The target is a histone acetyltransferase from Paenibacillus.

Target sequence: MGDPLIGWAAARTNDVVFVYEQGGQVVGYIHGSPYELLFSGSLVNVLGFVVKKSRRNQGIGGKLIGHLEQWGQEHGFSGIKLLSHPSRTAAHRFYERRGYRFTKDQKNFIKNWQE

Starting nanobody, numbered sequentially: EVQLVESGGGVVQPGGSLRLSCAASGFLIEDKLMHWVRQAPGKGPEWVSSIVGIGDLTLYADSVKGRFTISRDNSKNTLYLQMNSLRPEDTALYYCARTSVPGLFYHPGAGNLDYSSQGTLVTVSS

Modelled complex:
Amino acid sequence: MGDPLIGWAAARTNDVVFVYEQGGQVVGYIHGSPYELLFSGSLVNVLGFVVKKSRRNQGIGGKLIGHLEQWGQEHGFSGIKLLSHPSRTAAHRFYERRGYRFTKDQKNFIKNWQE
Amino acid sequence: EVQLVESGGGVVQPGGSLRLSCAASGFLIEDKLMHWVRQAPGKGPEWVSSIVGIGDLTLYADSVKGRFTISRDNSKNTLYLQMNSLRPEDTALYYCARTSVPGLFYHPGAGNLDYSSQGTLVTVSS
């Protein structure tokens, strides 16, 4: 406790969530988290991006990611970073149409302290 | 009529645990973005945690991450906050709240909270 590196990693309190509410119900959200980089422009990392199945194809996704893009620009971020499962080809086309560029595939590794 | 009623506060030693409950009526918690907020004596409100029904998204302030867990039981229309490894600085009035801003929400404390509860006191004393 009190380790400067641990305190530095806790900067996730700056996460942002935009929700889209329709008919009194939240039907979509996008979750962005600062991805702080030491020697280059920081990015907003998309950690979640969901639109209720029955409400898709109504432009809700575009409104959500557009708000996140605006927020990122207003807060000094250089761009948005996201990961998308290789099988989600419709989502990949959505991102490409909005100017996102594929960069690389990566293996995902997790170690849980409680296992 | 929309109501939020919380309970579960009390006095606990550092390192102890408490579980707060927030019973909602007049709306379904699964439809809304729900929050826990706290206010320490002499300070302004501080966002603690949020949960979104769709996709089971949970968010935490850095000061509580790893120690607190937000959850809900939709069948009881009740929101929970499990607080572990409590510290004296967690002493505060804790209340639950909801957001109901069409097309936009962000960041607790910037607050588009339309309803909140009265609060339950948590005291962590050594």
């Amino acid at each position: 406790m009190g380790d400067p590196l641990i305190g530095w990693a806790a900067a996730r309190t700056n996460d942002v969530v935009f929700v889209y509410e329709q008919g009194g119900q939240v039907v979509g959200y996008i979750h962005g988290s600062p991805y702080e980089l030491l020697f280059s422009g920081s990015l907003v990392n998309v950690l979640g991006f969901v639109v209720k199945k029955s409400r898709r194809n109504q432009g809700i996704g575009g409104k959500l990611i557009g708000h996140l893009e605006q927020w990122g620009q207003e807060h000094g971020f250089s761009g948005i970073k996201l990961l998308s499962h290789p099988s989600r080809t419709a989502a990949h086309r959505f991102y490409e149409r909005r100017g996102y560029r594929f960069t690389k595939d990566q293996k995902n590794f997790i170690k849980n302290w409680q296992e | 009529e929309v109501q939020l009623v919380e309970s579960g506060g009390g006095v606990v030693q550092p390192g102890g645990s408490l579980r707060l409950s927030c019973a909602a009526s007049g709306f379904l918690i699964e439809d809304k973005l729900m929050h826990w907020v706290r206010q320490a004596p002499g300070k302004g409100p501080e966002w603690v945690s949020s949960i979104v029904g769709i996709g089971d998204l949970t968010l935490y302030a850095d000061s509580v991450k790893g120690r607190f867990t937000i959850s809900r039981d939709n069948s009881k229309n009740t929101l929970y906050l499990q607080m572990n490894s409590l510290r004296p600085e967690d002493t505060a009035l804790y209340y639950c709240a909801r957001t109901s801003v069409p097309g936009l929400f962000y960041h607790p404390g910037a607050g588009n909270l339309d309803y909140s509860s009265q609060g339950t006191l948590v005291t962590v004393s050594s």

All structures and outcomes here are computed predictions, untested in the lab.

## Trial 1: V101H/L104V/Y106L

The binder's Val101 grazes target Glu21, while Leu104 and Tyr106 rest against target His67 and Val16, respectively. What is the expected affinity change for V101H/L104V/Y106L?

A large decrease, so the starting design remains the parent, the design that receives the next mutations. No reliable bound structure emerges, leaving the cause unclear.

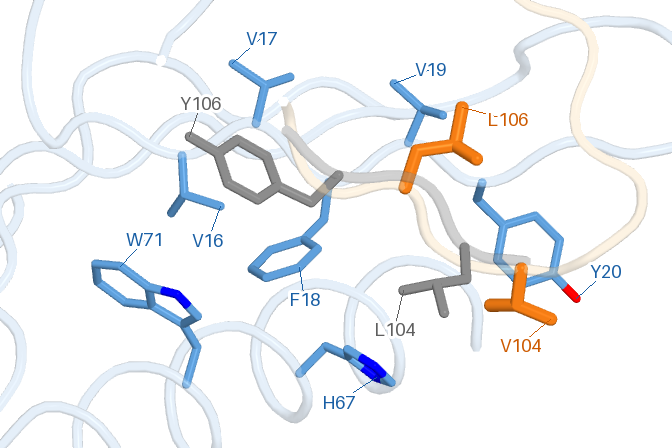
Y106L and L104V near target Val16 and His67, with old side chains gray, new ones orange and target residues blue. Here and below, any dashes link polar atoms that lie close in one sampled model; only those that persist from model to model count as bonds in the text.

## Trial 2: I54P/L57N

Ile54 lies against target Val27, Gly28 and Tyr29, and Leu57 against target Val17, Tyr29 and His31. Does I54P/L57N weaken binding?

Yes, the prediction is weaker, with no dependable placement. Rigid proline and polar asparagine may suit this largely hydrophobic patch poorly.

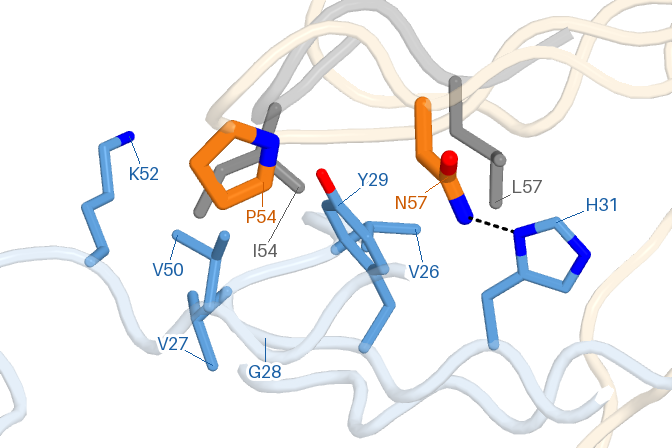
I54P and L57N beside target Val27, Tyr29 and His31.

## Trial 3: P102D/H107V

Pro102 and His107 only brush target Glu21 and Asp15, respectively. Suppose someone swapped in P102D/H107V: would that be an upgrade?

Yes, a predicted upgrade, and this becomes the parent. Asp102 stays peripheral, but Val107 forms a backbone hydrogen bond with target Val17. The binder shifts, bringing Val37 and Pro45 onto target Trp8, and Val101 gains a backbone hydrogen bond to target Glu21. Valine favors extended backbones and may help the loop pair with the target's strand, though neither mutation is tested alone.

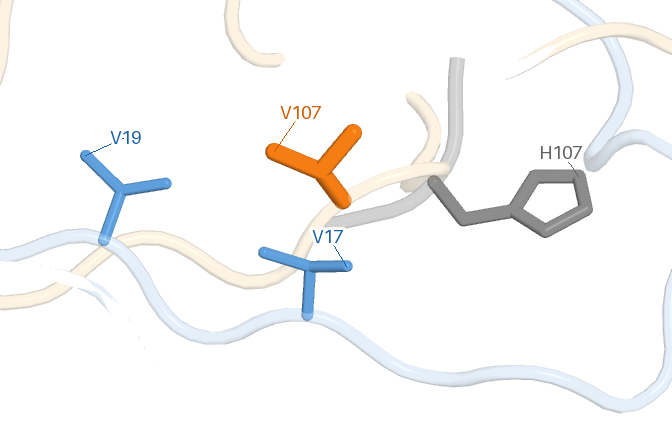
H107V near target Val17 and Val19, with the old binder laid onto the new pose.

## Trial 4: L33F/G55V

Leu33 lightly touches target Val19 and Val26, and Gly55 skims target Tyr29. How is affinity expected to change with L33F/G55V?

It falls sharply, and no convincing complex forms. Both mutations add bulk, perhaps where there is little room.

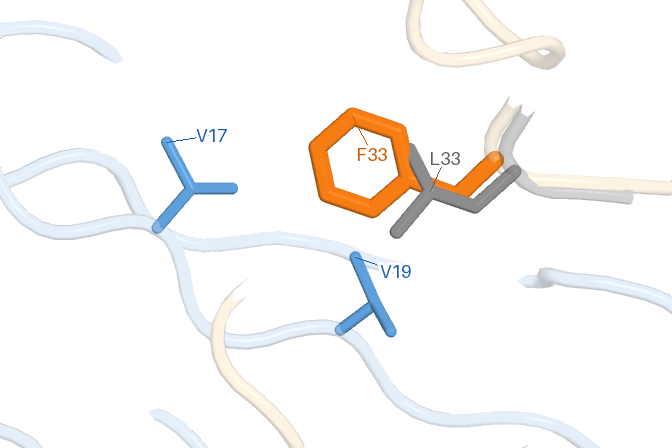
L33F beside target Val17 and Val19.

## Trial 5: G103Y/Y106M

Gly103 shares a backbone hydrogen bond with target Glu21, and Tyr106 leans on target Val16 and Phe18. Does G103Y/Y106M make a weaker binder?

Yes, weaker in the model. Met106 keeps both contacts, but Tyr103 loses the hydrogen bond, suggesting that the loop relies on glycine's small size or flexibility.

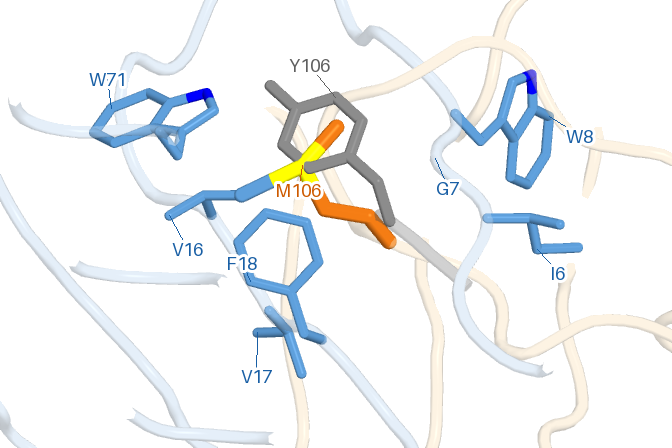
Y106M against target Val16 and Phe18.

## Trial 6: I54Y/G103N/Y106I

Ile54 nestles against target Val26 through Tyr29 and Val50, Gly103 bonds to target Glu21, and Tyr106 meets target Val16 and Phe18. Would I54Y/G103N/Y106I be an upgrade?

No, a steep predicted downgrade, without a trustworthy pose. Tyrosine may crowd position 54, and losing Gly103 may again distort the loop.

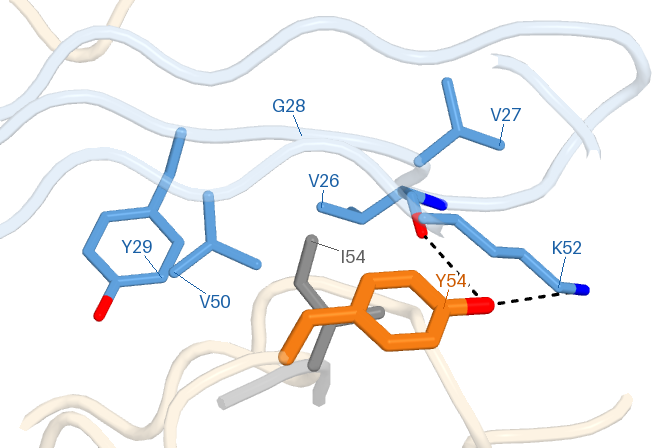
I54Y among target Val26, Tyr29 and Val50.

## Trial 7: G55I/S100D

Gly55 sits at the edge of target Tyr29, and Ser100 hydrogen-bonds to target Glu21. What affinity change should we expect from G55I/S100D?

A large computed decrease, with the binding geometry unresolved. Aspartate could repel the negative Glu21, and isoleucine may not fit where glycine does.

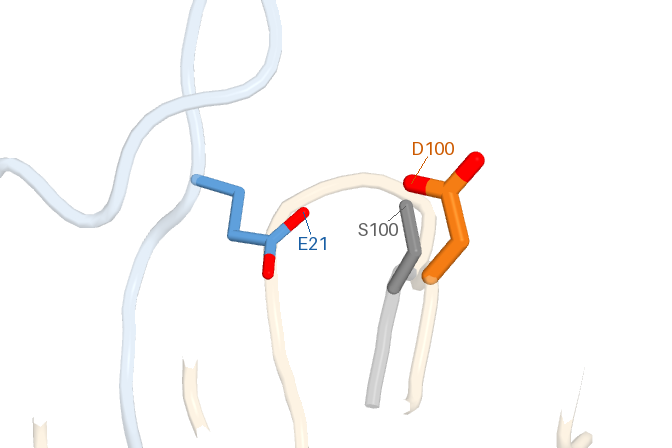
S100D next to target Glu21.

## Trial 8: V101L/G103H

Val101 and Gly103 both make backbone hydrogen bonds with target Glu21. Does V101L/G103H loosen the binder's grip?

Yes, predicted binding is far weaker, and no clear pose appears. Every Gly103 replacement so far accompanies a loss, which points to the glycine without isolating it.

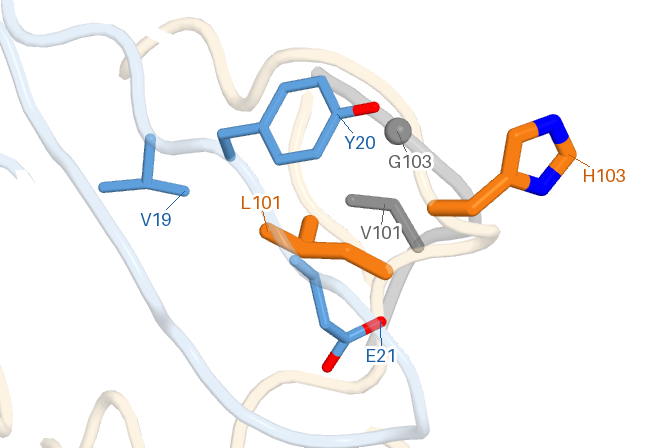
G103H and V101L near target Tyr20 and Glu21.

## Trial 9: V101S/L104I/G111R

Val101 bonds to target Glu21, Leu104 contacts target Tyr20, Leu64 and His67, and Gly111 grazes target Ile6 and Gly7. Suppose we swap in V101S/L104I/G111R: is that an upgrade?

No, more of a wash in the model, so the parent stays. Ile104 trades target Leu64 for Phe18, and Arg111 finds no steady partner. Target Glu21 loses hydrogen bonds with binder positions 100 and 101 but gains them with Leu33 and Thr99, so the changes may cancel.

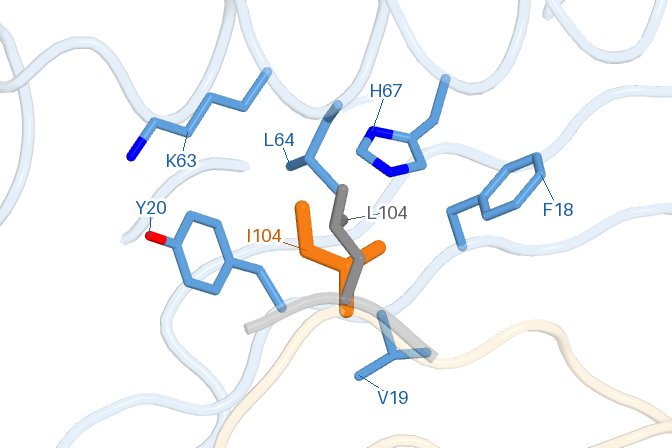
L104I among target Phe18, Tyr20 and His67.

## Trial 10: K32V/G55V/G111W

Lys32 forms a salt bridge with target Glu21 and hydrogen-bonds to target Gly24's backbone. Gly55 skims target Tyr29, and Gly111 target Ile6 and Gly7. What is the expected effect of K32V/G55V/G111W on affinity?

A large decrease, with no credible complex. Lost polar contacts or crowding at either former glycine could be responsible.

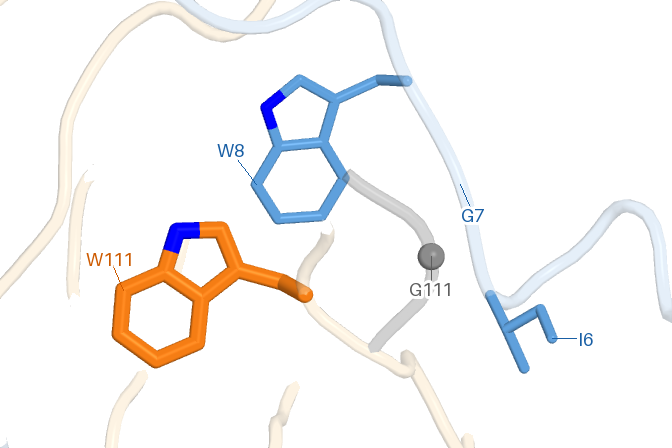
G111W near target Ile6, Gly7 and Trp8, with the variant laid onto the parent's pose.

## Trial 11: L104V/L113F

Leu104 sits against target Tyr20, Leu64 and His67, and Leu113 against target Leu5 and Trp8. Does L104V/L113F weaken binding?

No, predicted binding is about unchanged, and the parent is kept. Val104 exchanges target Leu64 for Phe18, while Phe113 retains only Trp8. Position 104 seems to accept several branched hydrophobic side chains.

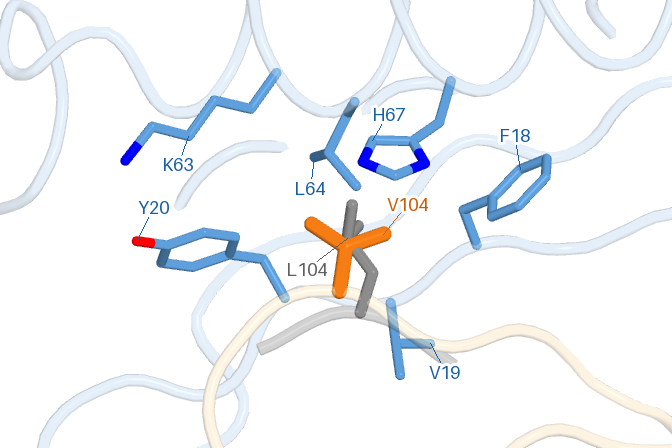
L104V beside target Phe18, Tyr20 and His67.

## Trial 12: K32I/H35L

Lys32 makes polar contacts with target Glu21 and Gly24, whereas His35 has no consistent target partner. Would swapping in K32I/H35L be an upgrade?

No, a severe predicted downgrade, with no settled pose. Isoleucine cannot replace lysine's polar interactions, and His35 might support the nanobody's own structure.

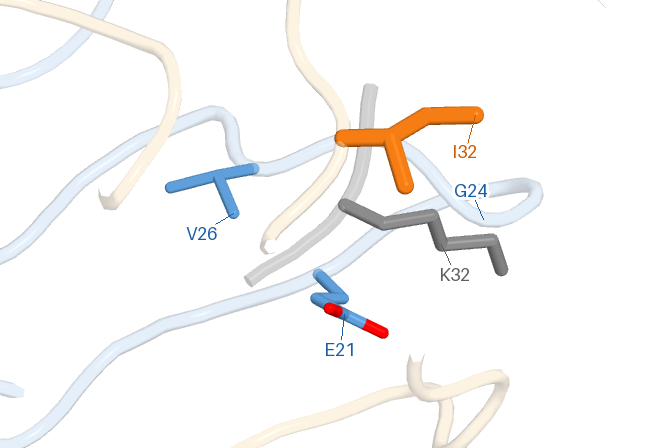
K32I near target Glu21 and Gly24.

## Trial 13: V52W/P108L

Val52 brushes target Val19, Val26 and Tyr29, and Pro108 rests on target Thr13. What is the expected affinity change for V52W/P108L?

A large drop, and the binder cannot be placed reliably. Tryptophan may be too big, or the loop may need proline's rigidity.

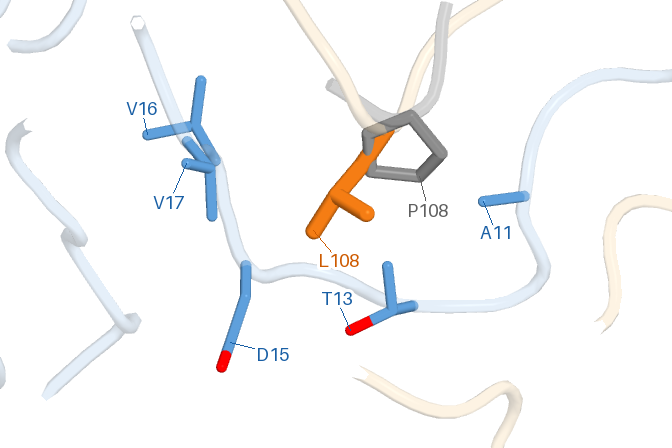
P108L beside target Ala11 and Thr13.

## Trial 14: V101H/L104V/F105V

Val101 and Phe105 make backbone hydrogen bonds with target Glu21 and Val19, respectively, and Leu104 touches target Tyr20, Leu64 and His67. Does V101H/L104V/F105V make a weaker binder?

No, it is predicted to be stronger and becomes the parent. Both hydrogen bonds persist, Val105 adds packing against target Val19 and Glu21, and Val104 meets target Phe18, Tyr20, Lys63 and His67. Binder Asp31 gains a salt bridge with target Lys52 as Lys32 loses its own with Glu21.

The valines plausibly favor strand pairing. V101H and L104V also appear in trial 1, but with a different parent and third mutation, so no single change earns the credit.

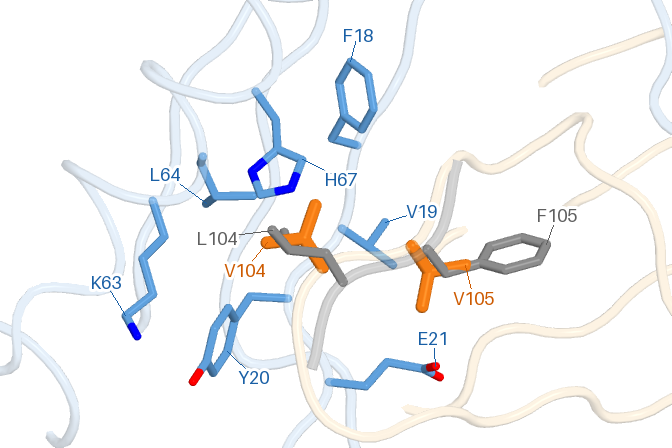
L104V and F105V against target Val19, Tyr20 and His67.

## Trial 15: I54L/Y106L

Ile54 now contacts target Val26 through Tyr29 and Lys52, and Tyr106 leans on target Phe18. Suppose someone made I54L/Y106L: would binding improve?

No, the model shows a downgrade. Leu54 trades target Val26 for Val50, and Leu106 keeps Phe18. Binder Val105 and Val107 lose packing against target Val19 and Val17, and binder Lys65 loses a salt bridge with target Asp15. Leucine's different branching at 54 may unseat the binder slightly.

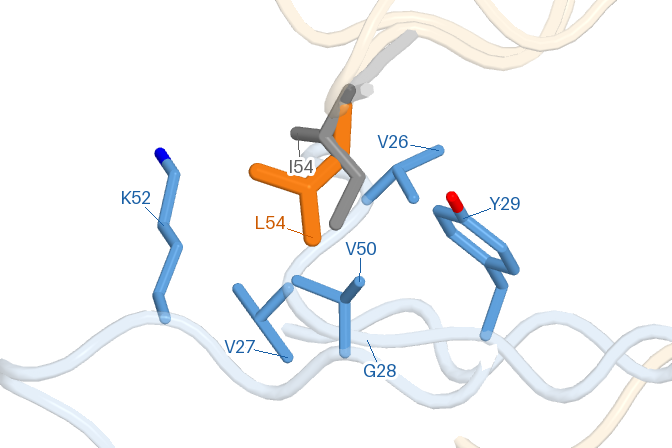
I54L among target Val26, Tyr29 and Val50.

## Trial 16: S100L/Y106L

Ser100 now only grazes target Glu21, while Tyr106 rests on target Phe18. What affinity change is expected for S100L/Y106L?

An increase, and both mutations are kept. Leu100 lightly touches target Glu21 and Gly24, and Leu106 holds Phe18. A backbone hydrogen bond with target Ala11 passes from binder Pro108 to Gly109, Leu113 gains target Gly7, and the Lys65 salt bridge disappears. These contacts do not clearly explain the gain, but it suggests that I54L is the liability in trial 15.

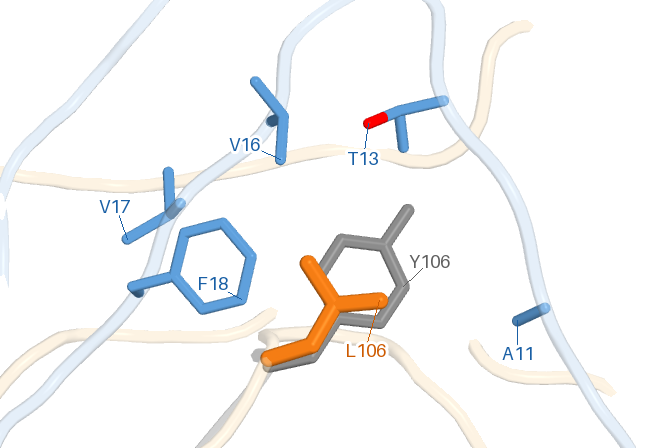
Y106L near target Val16 and Phe18.

## What the target wants

The best design carries S100L/V101H/P102D/L104V/F105V/Y106L/H107V. It is predicted to bind far better than the start, with moderate confidence in its interface.

Final sequence: EVQLVESGGGVVQPGGSLRLSCAASGFLIEDKLMHWVRQAPGKGPEWVSSIVGIGDLTLYADSVKGRFTISRDNSKNTLYLQMNSLRPEDTALYYCARTLHDGVVLVPGAGNLDYSSQGTLVTVSS

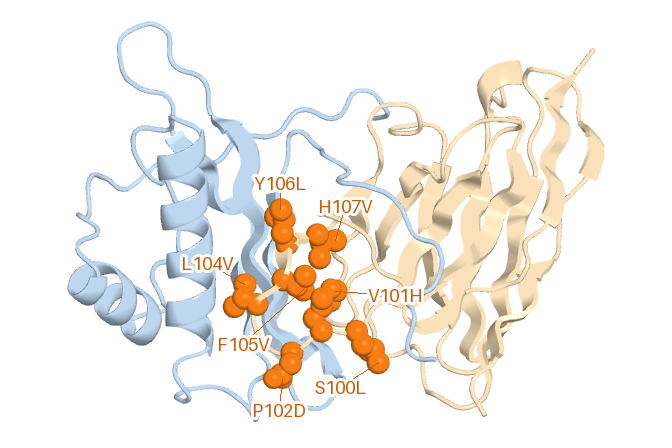
The final complex, with the target pale blue, the binder pale orange and mutated side chains as orange spheres.

The predictions favor a loop that pairs with the target's strand, joining binder Gly103, Val105 and Val107 to target Glu21, Val19 and Val17 through the backbone. Between them, branched hydrophobic residues suit 104, against target Phe18, Tyr20 and His67, and leucine suffices at 106. Binder Ile54 and Leu57 cover the patch around target Tyr29, while Val37, Pro45, Trp47 and Leu113 give target Trp8 hydrophobic surroundings.

The predictions disfavor replacing binder Gly55, Gly103 or Ile54, or making Lys32 hydrophobic. Large aromatics at 33 or 52 and a negative charge at 100 also look risky, although all these warnings come from mutations made in combination.